The starting design is a nanobody that sits against a largely helical surface of a peptidoglycan binding domain-containing protein from Alphaproteobacteria. All structures and effects on binding described here are computed rather than measured, and may be mistaken.

Target sequence: MQVNAGGNAIKILQRLMQNFGQNLTVDGALGPKTCKIAHELWAQAPDHTVDAYGIARRNYYYQLADRRATSRKYARRRDGGKGGWIRRAEEFISPRFQLTDMEHQQRTASWA

Starting nanobody: EVQLVESGGGLVQAGGSLRLSCVASGITLSDVPSAWYRQPPGNERDWVATISGDITYYADSVKGRFTVSRDNAKNTLYLQMNSLEPEDTATYYCWDLKFNIWGQGTLVTVSS

Residues are numbered sequentially along each chain, not by an antibody scheme. The binder's CDR1 lies against target H48, R96 and F97, while CDR2 and nearby framework residues gather around target N19 and F20. CDR3 stretches from target L16 across to E103.

## Variant 1: L97->D

Problem: Binder L97, in CDR3, nestles among target L16, A52, I55 and A56, and its backbone hydrogen bonds to N59. What does L97->D do?

Solution: It is predicted to be severely damaging, and L97 stays. The binder can no longer be placed reliably on the target. Aspartate probably pays heavily for giving up its surrounding water in a nonpolar pocket.

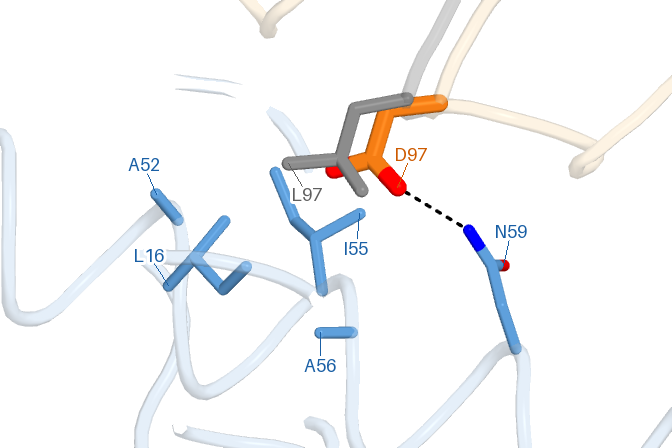
L97->D beside target L16, A52, I55, A56 and N59, with the old side chain gray, the new one orange and target residues blue. The close-ups each come from a single predicted structure, whose polar contacts are dashed; the text counts only contacts that most of the models share.

## Variant 2: L97->K

Problem: L97->K puts a long, flexible, positively charged side chain where leucine meets target L16, A52, I55 and A56. How does it fare?

Solution: This variant scores far below the starting design and is dropped. No dependable binding arrangement emerges. With both charges disfavored, the likely trouble is burying a charge at all.

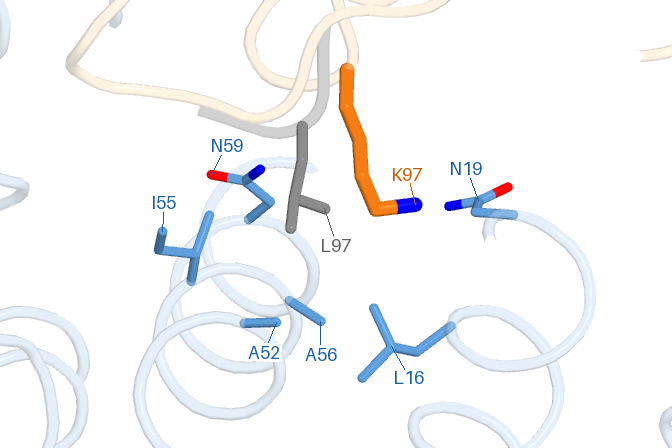
L97->K among target L16, N19, A52, I55, A56 and N59.

## Variant 3: I55->S

Problem: Binder I55, in CDR2, rests against target Q44. What follows when I55->S makes it small and polar?

Solution: The substitution is predicted to be tolerated, but brings no clear gain and is not kept. Serine makes no lasting target contact, while binder D31 picks up target F97. The isoleucine's contact seems to contribute little.

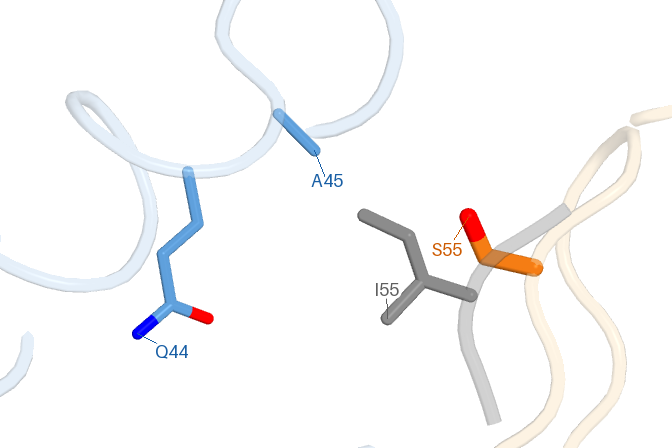
I55->S near target Q44 and A45.

## Variant 4: L97->F

Problem: L97->F offers an aromatic ring to the pocket that leucine occupies between target L16, A52, I55 and A56. Does the ring suit it?

Solution: Phenylalanine is predicted to weaken binding greatly, so leucine remains. The modelled complex is too uncertain to show contacts. Since this side chain is also nonpolar, the pocket probably selects for size and shape as well.

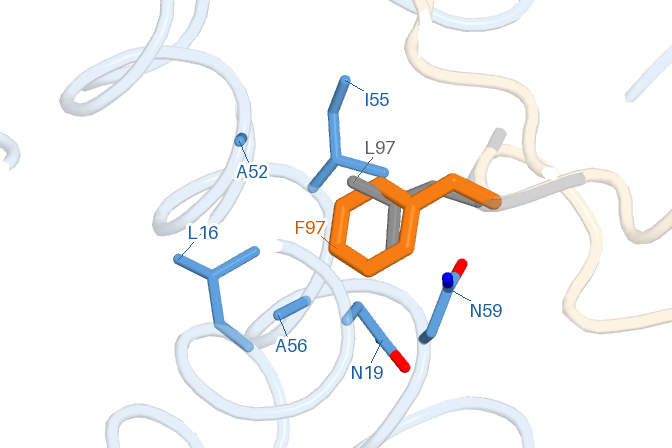
L97->F among target L16, N19, A52, I55, A56 and N59.

## Variant 5: S52->W + K98->H

Problem: Binder S52 touches target F20. Binder K98 forms a salt bridge with target E103, lies against L99 and makes a backbone hydrogen bond to R58. What comes of S52->W + K98->H?

Solution: The pair scores level with the starting design and is not adopted. W52 spreads over target F20, A45, H48, T49 and A52. H98 adds target F97 but loses the salt bridge. A gain in packing may offset a lost charge pair, though this variant cannot separate them.

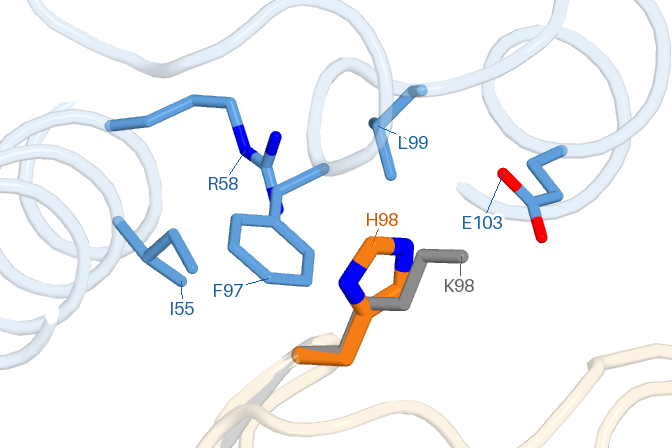
K98->H with target I55, R58, F97, L99 and E103.

## Variant 6: P33->Y + K98->A

Problem: Binder P33 contacts target F20 and A52, while binder K98 reaches target R58, L99 and E103. P33->Y + K98->A enlarges one side chain and trims the other. What is the net effect?

Solution: The variant is expected to be a weaker binder and is set aside. Its placement is uncertain. Alanine cannot form the salt bridge and tyrosine may crowd its site, so either could be responsible.

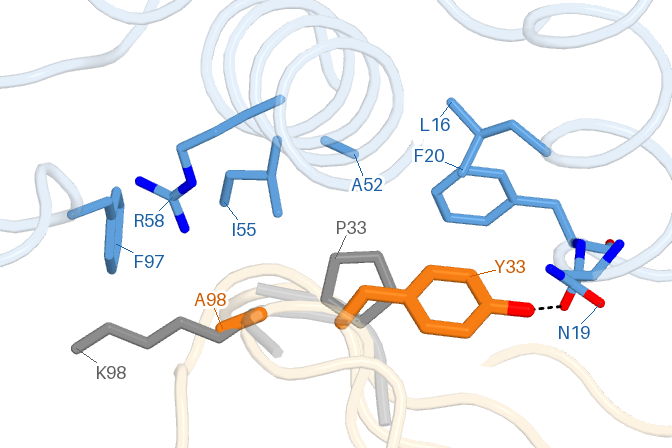
P33->Y + K98->A with target residues including F20, A52, R58 and F97.

## Variant 7: D54->S

Problem: Binder D54, in CDR2, has no persistent partner on the target. Does removing its charge through D54->S matter?

Solution: The predicted effect is neutral, and D54 stays. Serine finds no partner either. Binder D31 and T50 gain contacts with target F97 and F20, respectively, to no evident benefit. Position 54 appears to lie outside the working interface.

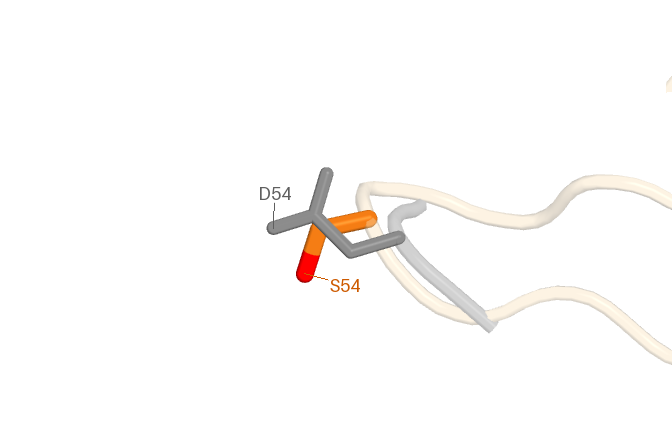
D54->S, with no target residue near enough to be drawn.

## Variant 8: N100->D

Problem: Binder N100, in CDR3, leans on target N59. N100->D keeps nearly the same shape and adds a negative charge. How does it compare?

Solution: It is predicted to strengthen binding and becomes the best design so far. D100 hydrogen bonds to target Q63, and a carboxylate's strength as an acceptor may explain the gain. Elsewhere, binder D31 meets target F97, and binder K98 loses its backbone bond to target R58.

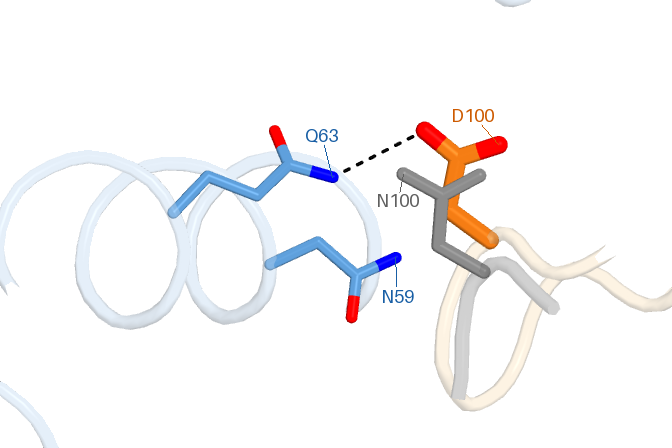
N100->D beside target N59 and Q63.

## Variant 9: S30->E + S52->N

Problem: Binder S30 touches target F97, and binder S52 touches target F20. With D100 in place, what does S30->E + S52->N do?

Solution: The pair scores above the best design so far, and both substitutions carry forward. Each residue keeps its partner, N52 adds a hydrogen bond to target T49, and binder Y57 settles against target L41. Asparagine's longer reach is a plausible cause, but a contribution from E30 cannot be excluded.

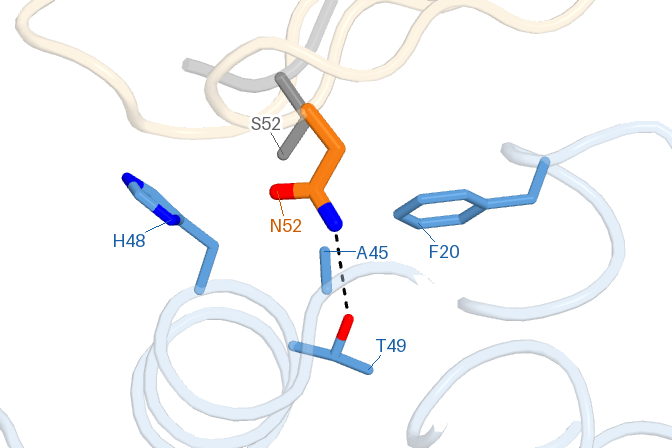
S52->N with target F20, A45, H48 and T49.

## Variant 10: V32->H + K98->H

Problem: Binder V32 sits against target I55 and F97. Binder K98 contacts target L99 and E103, and in this design again bonds to R58. What happens with V32->H + K98->H?

Solution: The combination is predicted to be damaging and is not kept. H32 retains target I55 but loses F97, and H98 has a hydrogen bond to E103 in place of the salt bridge. Poorer nonpolar packing and weaker charge pairing could both matter.

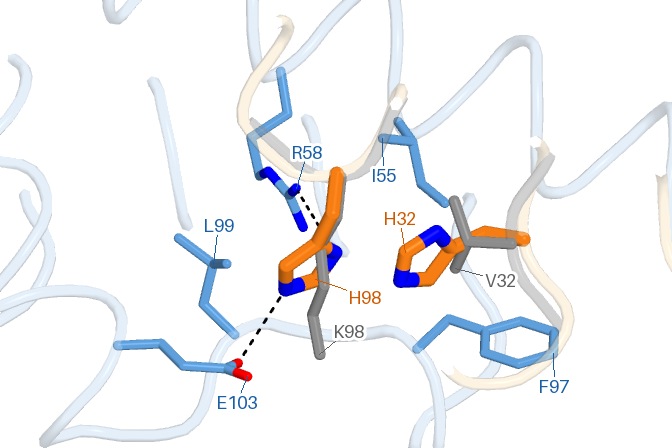
V32->H + K98->H with target I55, R58, F97, L99 and E103.

## Variant 11: V32->H + I55->K

Problem: Binder V32 contacts target I55 and F97, whereas the binder's own I55 now only grazes target Q44 and A45. How does V32->H + I55->K fare?

Solution: It scores far below the best design so far and is discarded. No trustworthy complex is available to explain the size of the drop. Histidine may suit the nonpolar patch poorly, but its effect is not isolated.

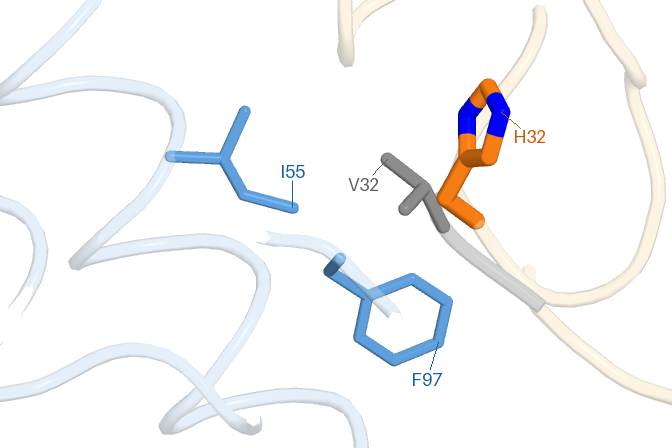
V32->H beside target I55 and F97.

## Variant 12: K98->H

Problem: Binder K98 engages target R58, L99 and E103. What does K98->H do by itself?

Solution: It is predicted to weaken binding, so lysine stays. H98 keeps target R58 and L99 and adds F97, but the salt bridge to E103 disappears. Shorter and mostly uncharged, histidine is probably a poor partner for glutamate. In variant 5, W52 may have masked this cost.

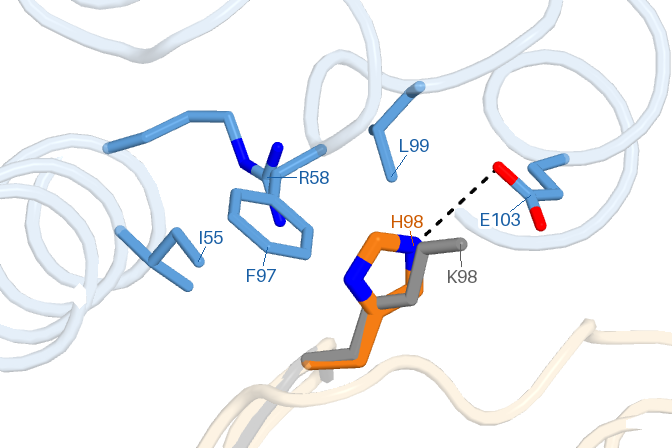
K98->H among target I55, R58, F97, L99 and E103.

## Variant 13: I55->K + K98->H

Problem: Binder I55 skims target Q44 and A45, and binder K98 pairs with target E103. I55->K + K98->H moves a positive charge from CDR3 to CDR2. What results?

Solution: A weaker binder is expected, and neither substitution is kept. K55 remains at the fringe, and H98 again lacks the salt bridge. The resemblance to K98->H alone suggests that position 98 accounts for most of the loss.

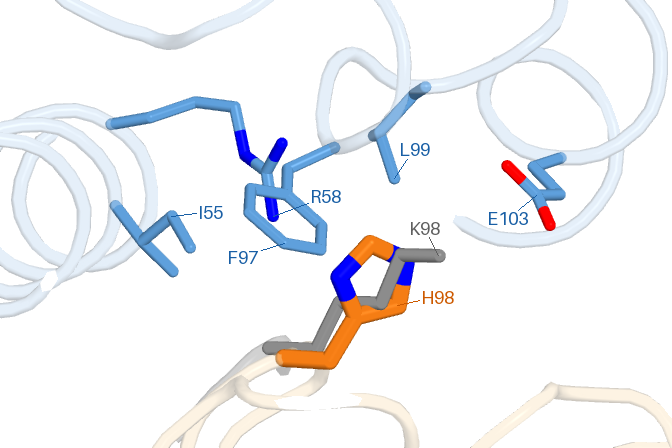
K98->H near target I55, R58, F97, L99 and E103.

## Variant 14: P33->L + N52->F

Problem: Binder P33 meets target F20 and A52. Binder N52 touches target F20 and hydrogen bonds to T49. What is the effect of P33->L + N52->F?

Solution: The pair is predicted to be advantageous and joins the best design so far. L33 contacts target L16 and F20, while F52 gives up the hydrogen bond and covers F20, A45, H48 and T49. Nearby contacts shift too, with binder V32 gaining target A52 and binder Y57 losing target L41. Fuller nonpolar packing around F20 is the likely benefit, though neither substitution can be credited alone.

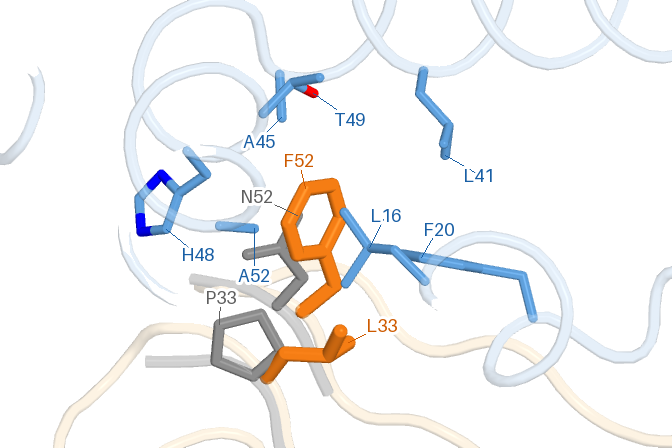
P33->L + N52->F with target residues including L16, F20, A45, H48 and T49.

## Variant 15: D31->Q + V32->I

Problem: Binder D31 has a salt bridge with target R96 and a backbone hydrogen bond to H48. Binder V32 touches target A52, I55 and F97. Where does D31->Q + V32->I land?

Solution: It is predicted to be tolerated without improvement, and is left behind. Q31 has no stable partner, and I32 contacts target D51 and F97. Binder E30 is no longer close to the like charge of target E103, a relief that may balance the lost contacts.

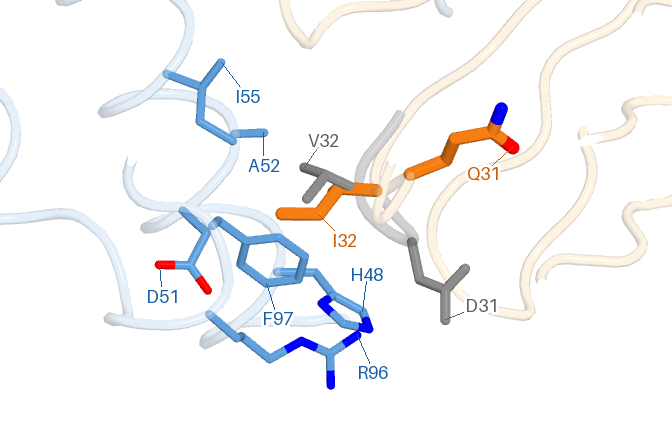
D31->Q + V32->I with target H48, D51, A52, I55, R96 and F97.

## Variant 16: T28->D + D100->N

Problem: Binder T28 brushes target E103, and binder D100 hydrogen bonds to target Q63. What does shifting a negative charge through T28->D + D100->N do?

Solution: The variant is expected to be a much weaker binder and is dropped. D28 finds no regular partner, and N100 makes only glancing contact with target N59 and Q63. Binder V32 and L33 also lose target I55 and L16, respectively. Undoing N100->D probably explains part of the fall, and an acid near target E103 may add to it.

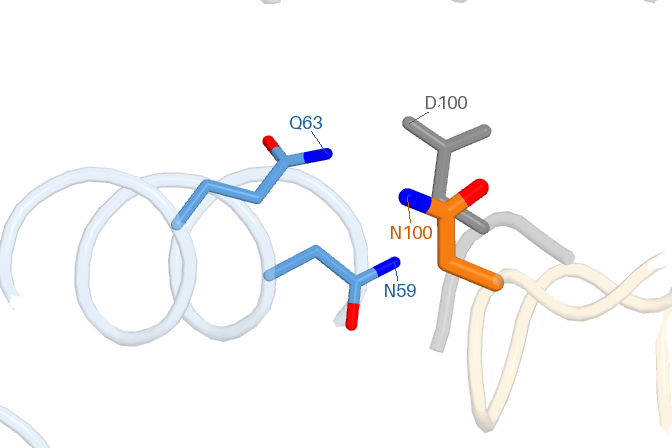
D100->N beside target N59 and Q63.

## The resulting design

The best design overall is variant 14, which carries S30->E + P33->L + S52->F + N100->D relative to the start. It scores far above the starting design, and its interface is modelled with confidence.

Final nanobody: EVQLVESGGGLVQAGGSLRLSCVASGITLEDVLSAWYRQPPGNERDWVATIFGDITYYADSVKGRFTVSRDNAKNTLYLQMNSLEPEDTATYYCWDLKFDIWGQGTLVTVSS

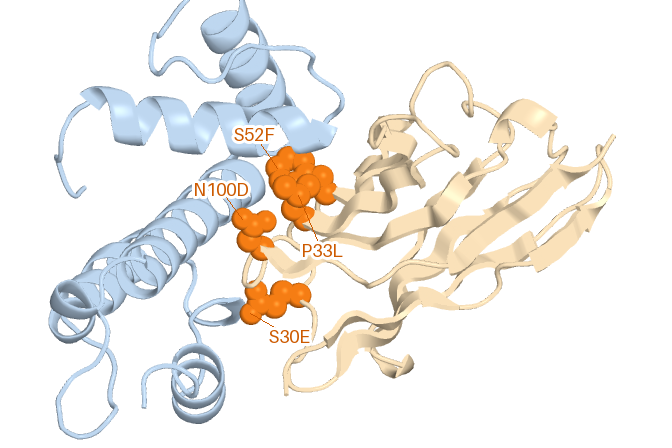
The whole final complex, with the target pale blue, the binder pale orange and side chains that differ from the start as orange spheres.

## What this target wants

The predictions favor leucine at binder position 97, fitted among target L16, A52, I55 and A56. They also favor the nonpolar pair L33 and F52 around target F20, next to the unchanged binder residues Y37, W47 and T50 that hydrogen bond to target N19. In CDR3, the preferred polar partners are lysine at 98 for target E103 and aspartate at 100 for target Q63.

Binder positions 54 and 55 accept serine, and 31 and 32 together accept glutamine and isoleucine. The predictions argue against a charge or a bulky ring at 97, and against giving up the charges at 98 and 100. Histidine at 32 also looks unfavorable, though it appears only alongside other substitutions.